The target was a STAS/SEC14 domain-containing protein from Desulfovibrionaceae.

Target sequence: MSFDLLFEIRDGYVVGVVTGVIDTPEELLRKIRTMVHKGLDSHLTRFLMDERGLELRLDPHDIIQVADLLEEHNIQSMGGRSACLCNPRLMEQYRACETVYHNRSLSYRVFEREEEAVAWLMR

Starting nanobody, numbered sequentially: QVQLQESGGGLVQAGDSLRLSCAASGRTSIIFAIGWFRQAPGKEREFVAGIIRRSGSTHYADFVKGRFTISRDNVKNTVYLQMNSLKPEDTAVYYCAAAFLLLGNDWEEDMDYWGQGTQVTVSS

A model of the two together, with the target as the first chain:
């Protein structure tokens, strides 16, 4: 496993801190599966994902593959919402993910600042 | 949280047929796929058959080779395993299991919820 994921429960949302490297679609799917499990166990559907310590090494084709699989599995019907904090150097890469997920009805947005992320997440 | 309940097991003779049922309850809308697995005494649990809930696509282990058929009734949230031409080597506890996300590597690794199992015994 090339990444670590730690969770903290806050009032109304889950915080996930991700560190390390994700460089395959399978690793990204495993991260997402772990998030879904945590949400089900805690009865929460809102996530603040702190990925500032994560190096995401996936190209656009990889992200589309992941998003297509999530759509095929009807993950969007779970009503989840994710706000993501990323390494600023990767911002363009992360912003491209917003469009891919949005086109598949997956609620996901990227932020530089935690307060903005939480404000959107709890709207 | 999803609960799975198997039924339909029993004692039969070689060549007979059995139909197993797997009834799902709870938050069944999150179920993407249901699989049947079996475990004979002293052996590792193995995949038998699986079905994708929405599409109806089916997948079978090579050893069942047309003898078993998996099907679904989404209204009843139930999946069936029709087992024909049973052999003594089919003797096992049969489990159903459900997954909300298949990663495509190994059905068993991706299962999130398991039933308690139902015994199938095939005498020669």
């Amino acid at each position: 496993m090339s990444f670590d994921l730690l969770f903290e429960i806050r009032d109304g949302y889950v915080v996930g801190v991700v560190t390390g490297v994700i460089d395959t679609p399978e690793e990204l799917l495993r991260k997402i599966r772990t998030m879904v499990h945590k949400g089900l166990d805690s009865h929460l559907t809102r996530f603040l994902m702190d990925e500032r310590g994560l190096e995401l090494r996936l190209d656009p084709h990889d992200i589309i593959q992941v998003a297509d699989l999530l759509e095929e599995h009807n993950i969007q019907s779970m009503g989840g919402r994710s706000a993501c904090l990323c390494n600023p150097r990767l911002m363009e890469q992360y912003r491209a993910c917003e469009t891919v997920y949005h086109n598949r009805s997956l609620s996901y947005r990227v932020f530089e600042r935690e307060e903005e992320a939480v404000a959107w997440l709890m709207r | 949280q999803v609960q799975l309940q198997e039924s339909g097991g029993g004692l039969v003779q070689a060549g007979d047929s059995l139909r197993l049922s797997c009834a799902a309850s709870g938050r069944t809308s999150i179920i993407f796929a249901i699989g049947w697995f079996r475990q004979a005494p002293g052996k590792e649990r193995e995949f038998v058959a699986g079905i994708i809930r929405r599409s109806g696509s089916t997948h079978y282990a090579d050893f069942v080779k047309g003898r078993f058929t998996i099907s679904r009734d989404n209204v009843k949230n139930t999946v069936y395993l029709q087992m024909n031409s049973l052999k003594p080597e089919d003797t096992a506890v049969y489990y159903c299991a459900a997954a909300f996300l298949l990663l495509g590597n190994d059905w068993e690794e991706d299962m999130d919820y398991w039933g308690q199992g139902t015994q199938v015994t095939v005498s020669s």

All structures and outcomes here came from computation, so "stronger" and "weaker" refer to predictions rather than measured affinities.

The first design was I30M/F32S/L101D. Binder I30 had rested on target L40 and M78, F32 on target E72 and H73, and L101 on target R33, L69 and H73. Carrying these swaps, the binder was predicted to attach far less firmly, so the starting sequence remained the parent. No reliable binding pose emerged. Replacing two greasy contact residues with small polar ones probably sacrificed too much packing.

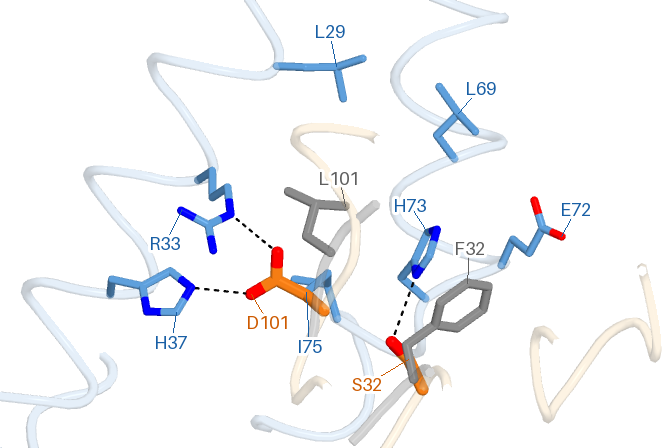
Binder swaps L101D and F32S near target R33, L69, E72 and H73, with old side chains gray, new ones orange and target residues blue. In every panel, a dashed line is a polar contact in that particular model; a bond that most other predictions lack is treated as absent in the text.

Next came F32Y/N105E/D112P/Y113F. Besides F32, these replaced the binder's N105, which had no stable contact, Y113, which grazed target L40, and D112, which salt-bridged target R33 and hydrogen-bonded to H37. This binder was predicted to far outbind the parent sequence and replaced it. Y32 hydrogen-bonded to target E72, P112 lay against H37, and F113 settled onto L40. Binder D110 now salt-bridged R33, plausibly compensating for D112 while the nonpolar packing improved.

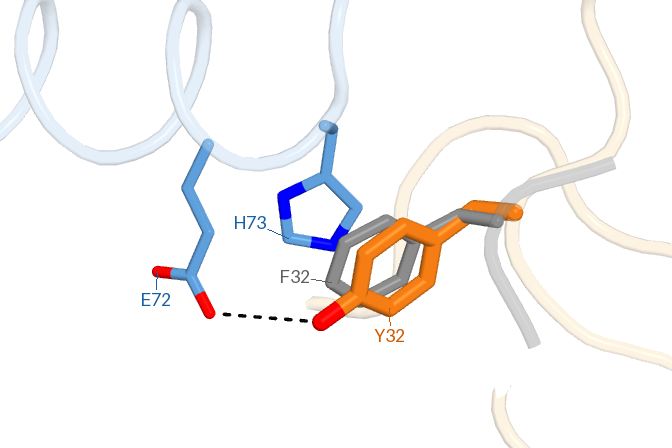
Binder swap F32Y beside target E72 and H73.

Y32F/L103I/D110F removed that hydrogen bond and D110's salt bridge, and changed CDR3 residue L103, which lay against target L29, R30 and R33. With these swaps, it ended up a much stronger binder in the prediction and became the parent sequence. I103 also reached target E26, F110 covered R33 and H37, and binder D106 took over the salt bridge. Broader packing with R33 still paired may explain the gain.

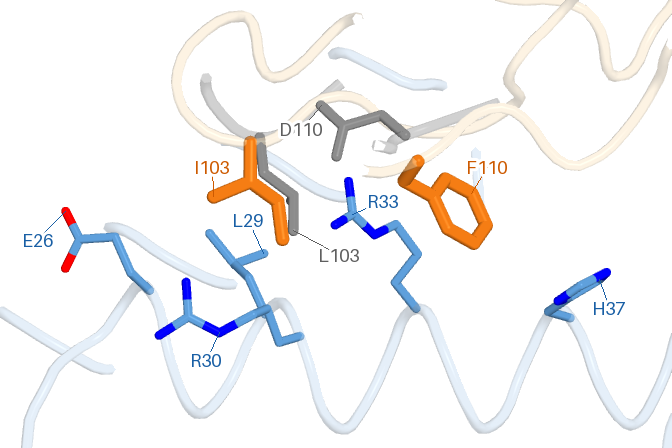
Binder swaps L103I and D110F with target E26, L29, R30, R33 and H37.

F32Y/F100V/I103L reversed two of those swaps and shrank binder F100, which had spanned target R33, V36, H37, L40 and M78. The modelled interaction was weaker than the parent's, and the swaps were dropped. Y32 regained target E72, but V100 touched only M78, L103 lost E26, and binder F110 left H37. Reduced packing in this combination was the likely cost.

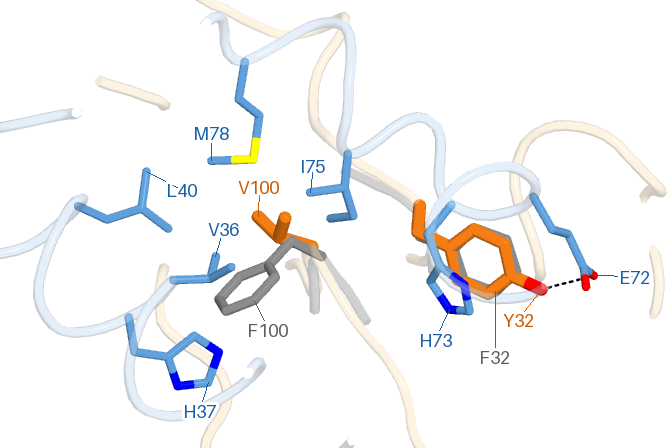
Binder swaps F100V and F32Y with target V36, L40, E72, H73 and M78.

I103D/E105D/F110Y/P112D altered the binder residues lying on target E26, L29, R30 and R33 (I103), R33 and H37 (F110), and H37 (P112), plus the noncontacting E105. The complex was predicted to be far less stable, so the parent stayed. D112 recovered its original polar contacts, but binder D106 lost its salt bridge and D103 sat near target E26. Like-charge repulsion in place of hydrophobic packing probably hurt.

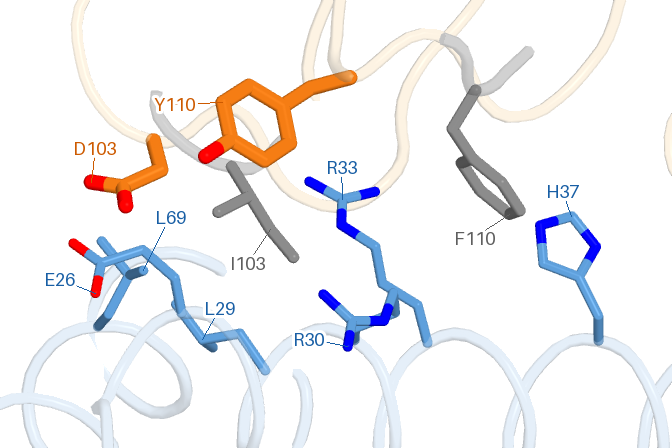
Binder swaps I103D and F110Y near target E26, L29, R33 and H37.

F100L/L102T/I103V/D106Y trimmed the packing residues F100 and I103, replaced L102, whose backbone hydrogen-bonded to target H73, and removed D106's salt bridge to target R33. This left a much weaker predicted binder, which was discarded. Without a dependable pose, the loss could not be traced to particular contacts.

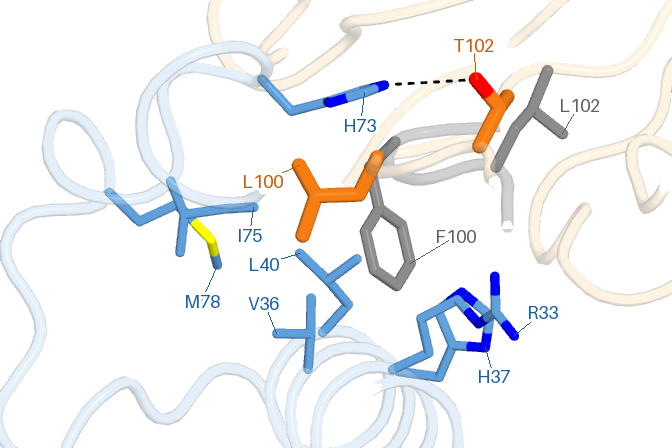
Binder swaps F100L and L102T near target V36, L40, H73 and M78.

F32Y/I52L/I103L changed binder F32, on target H73, and I103, on the patch around target L29, along with the noncontacting I52 in CDR2. The binder was expected to attach far less firmly, and the parent was kept. Y32 made no hydrogen bond this time, L103 lost target E26, and binder F100 lost target M78. Binder E109 replaced D106 opposite R33. These modest shifts did not readily explain so large a drop.

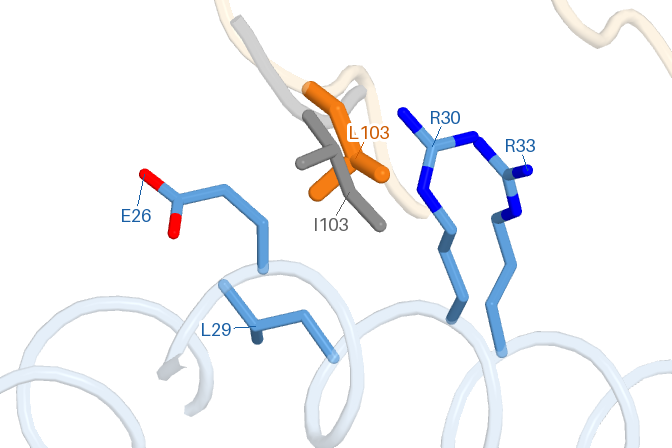
Binder swap I103L with target E26, L29, R30 and R33.

In R27P/F100A/L101F, binder R27 had only brushed target L40 and M78, whereas F100 covered that patch and L101 lay against target R33 and H73. This design was predicted to fall far short of the parent sequence and was set aside. It had no trustworthy pose. Alanine may have been too small to cover the patch, though the other swaps could also have contributed.

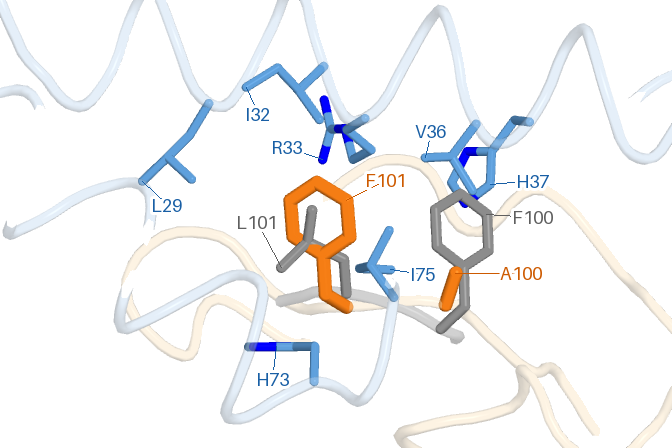
Binder swaps L101F and F100A near target R33, V36, H37 and H73.

R27M/F32Y/F100Q/F110W again changed the binder's peripheral R27 and central F100, plus F32 on target H73 and F110 on target R33 and H37. The result was a far weaker predicted binder, also dropped. No convincing pose was found, but polar glutamine seemed a poor partner for target V36, L40 and M78.

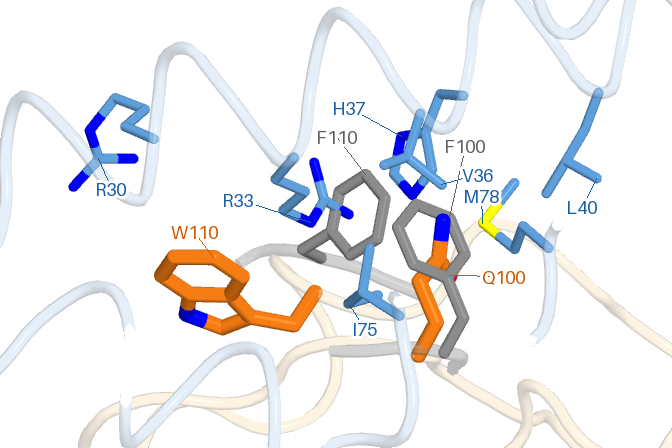
Binder swaps F100Q and F110W near target R33, V36, H37, L40 and M78.

F32I/L102K/I103R/F110S replaced both binder residues F32 and L102 at target H73, and I103 and F110 around target R33. The computed interaction was far weaker than the parent's, so nothing carried forward. The pose was uncertain, although added positive charge would be expected to clash with target R30 and R33.

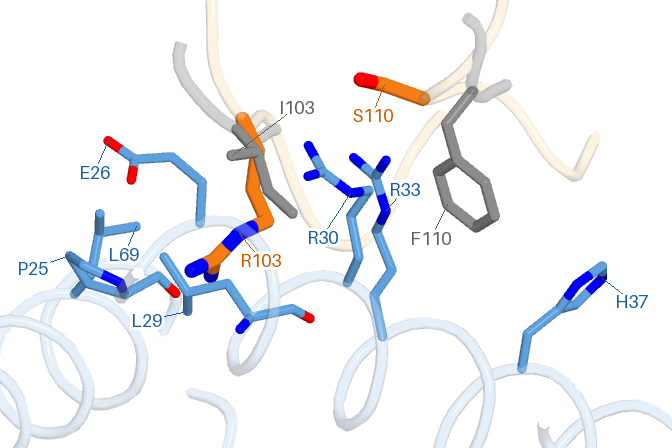
Binder swaps I103R and F110S, overlaid on the parent's pose, near target L29, R30, R33 and H37.

F100Y/L102Q/I103V/P112F changed the binder's contacts with the target's V36 and L40 patch, H73, L29 patch and H37, respectively. With these swaps, the complex was expected to be much less stable, and the parent stood. No pose was reliable enough to separate crowding by larger side chains from lost packing.

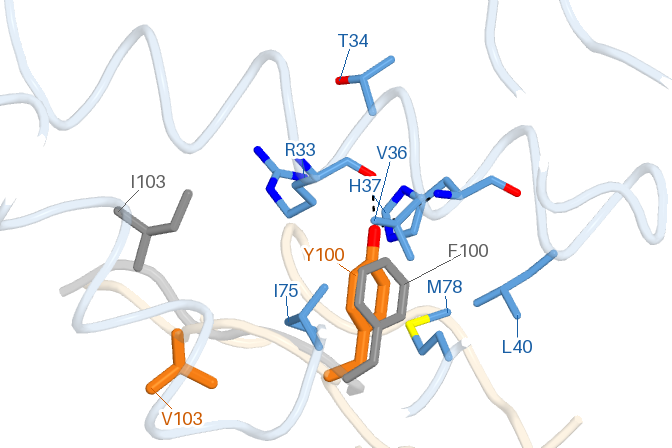
Binder swaps F100Y and I103V near target R33, V36, H37, L40 and M78.

F100V/I103L/F110D revisited two earlier swaps at the target's L40 and L29 patches, and replaced the binder ring lying on target R33 and H37. These swaps gave a stronger predicted binder, the new parent sequence. V100 touched target V36, L40 and M78, while binder L101 gained target I32 and L70. D110 salt-bridged target R33, and binder E105 paired with target R30. F100V/I103L had lost alongside Y32 and F110, so its value apparently depended on the surrounding residues.

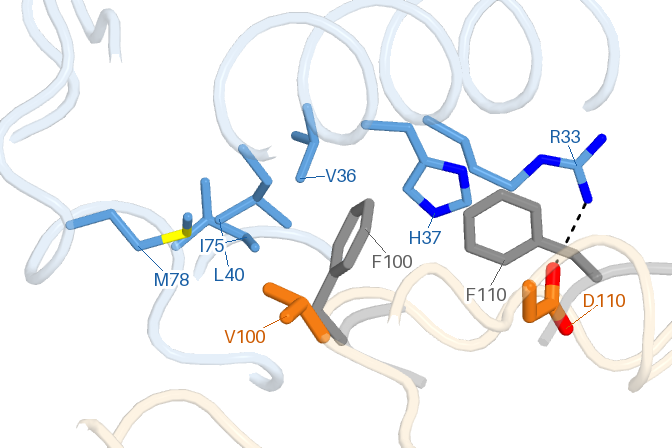
Binder swaps F100V and F110D with target R33, V36, L40 and M78.

F32S/L103E/F113I replaced binder F32 on target H73, L103 on target L29, R30 and R33, and F113 on target L40. The binder was predicted to attach far less firmly, leaving the parent unchanged. S32 still touched H73, but E103 hydrogen-bonded there instead of covering L29, and I113 made no lasting contact. Binder L102's backbone hydrogen bond and E105's salt bridge also disappeared. New polar contacts apparently could not repay these losses.

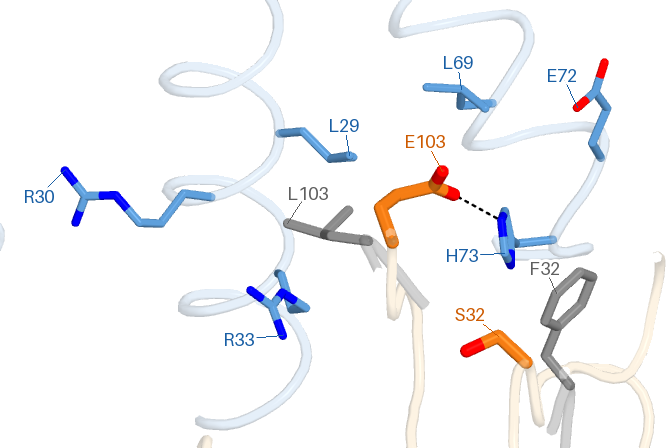
Binder swaps L103E and F32S with target L29, R30, R33 and H73.

F32S/D110P/P112L removed the same ring from target H73, along with binder D110's salt bridge to target R33 and P112's packing on H37 and L40. It was predicted to underperform the parent by a wide margin and was not kept. L112 preserved the packing, but S32 only grazed H73 and P110 offered R33 just a backbone hydrogen bond. Binder V100 lost target L40 and M78, and L102 lost H73, suggesting that CDR3 sat less snugly.

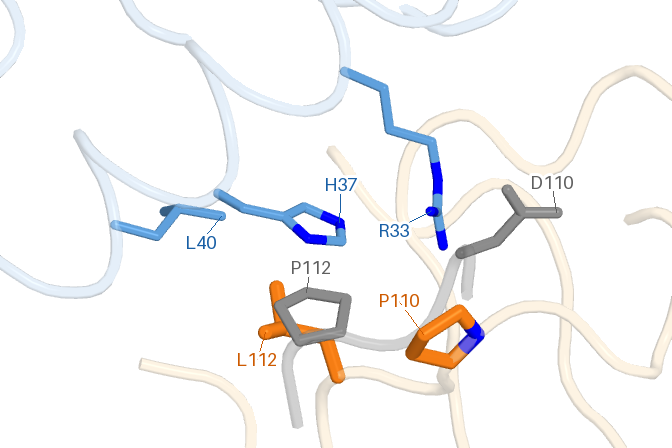
Binder swaps P112L and D110P with target R33, H37 and L40.

V100F/E109W/P112S changed binder V100 on target V36, L40 and M78, E109, which salt-bridged target R33, and P112 on target H37 and L40. It ended up a far weaker predicted binder and was dropped. F100 packed broadly, but W109 and S112 hardly reached the target, binder F113 lost L40, and E105 lost its salt bridge. Those losses probably outweighed the ring's extra coverage.

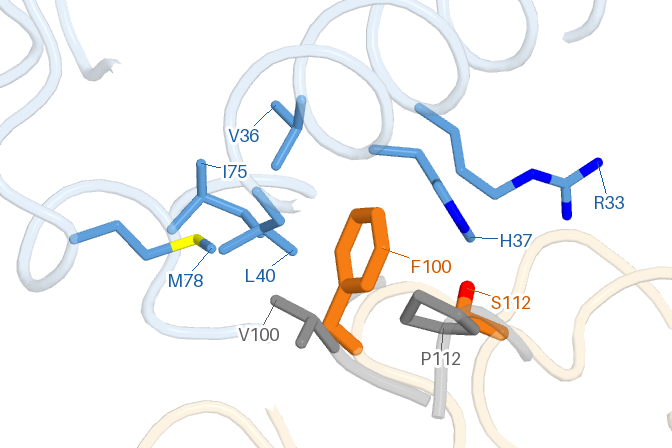
Binder swaps V100F and P112S with target R33, V36, H37 and L40.

The best design overall was therefore the one produced by F100V/I103L/F110D. It differed from the start by F100V/N105E/D112P/Y113F and was predicted to bind far more strongly, with a confidently modelled interface.

Final sequence: QVQLQESGGGLVQAGDSLRLSCAASGRTSIIFAIGWFRQAPGKEREFVAGIIRRSGSTHYADFVKGRFTISRDNVKNTVYLQMNSLKPEDTAVYYCAAAVLLLGEDWEEDMPFWGQGTQVTVSS

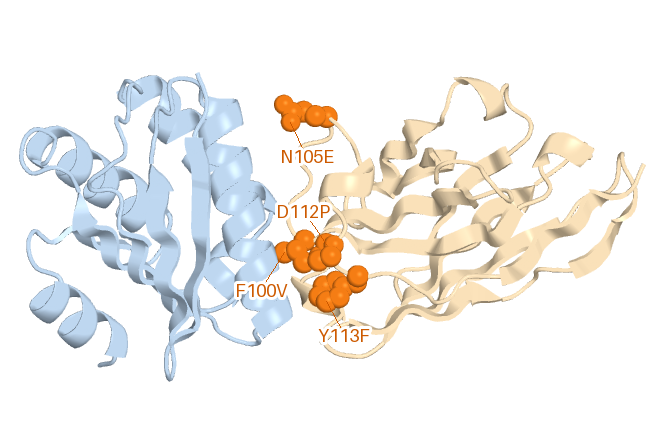
The final complex, with the target pale blue, the binder pale orange and side chains differing from the start as orange spheres.

Because swaps always came in groups, the lessons concerned combinations more than single residues. The predictions favored a largely hydrophobic CDR3 lying across the target's helices. That meant valine or, depending on context, phenylalanine at binder position 100 against target V36, L40 and M78, L101 against target I32, R33, L70 and H73, and leucine or isoleucine at 103 against target L29. Binder P112 and F113 covered target H37 and L40, while an aromatic at 32 and the backbone of L102 held target H73.

Acidic residues were favored where they could meet the target's arginines, with binder E105 opposite R30 and E109 and D110 opposite R33, although F110 also served when D106 supplied the salt bridge. The predictions disfavored designs with a charge at binder position 101 or 103, alanine or glutamine at 100, or no ring at 32.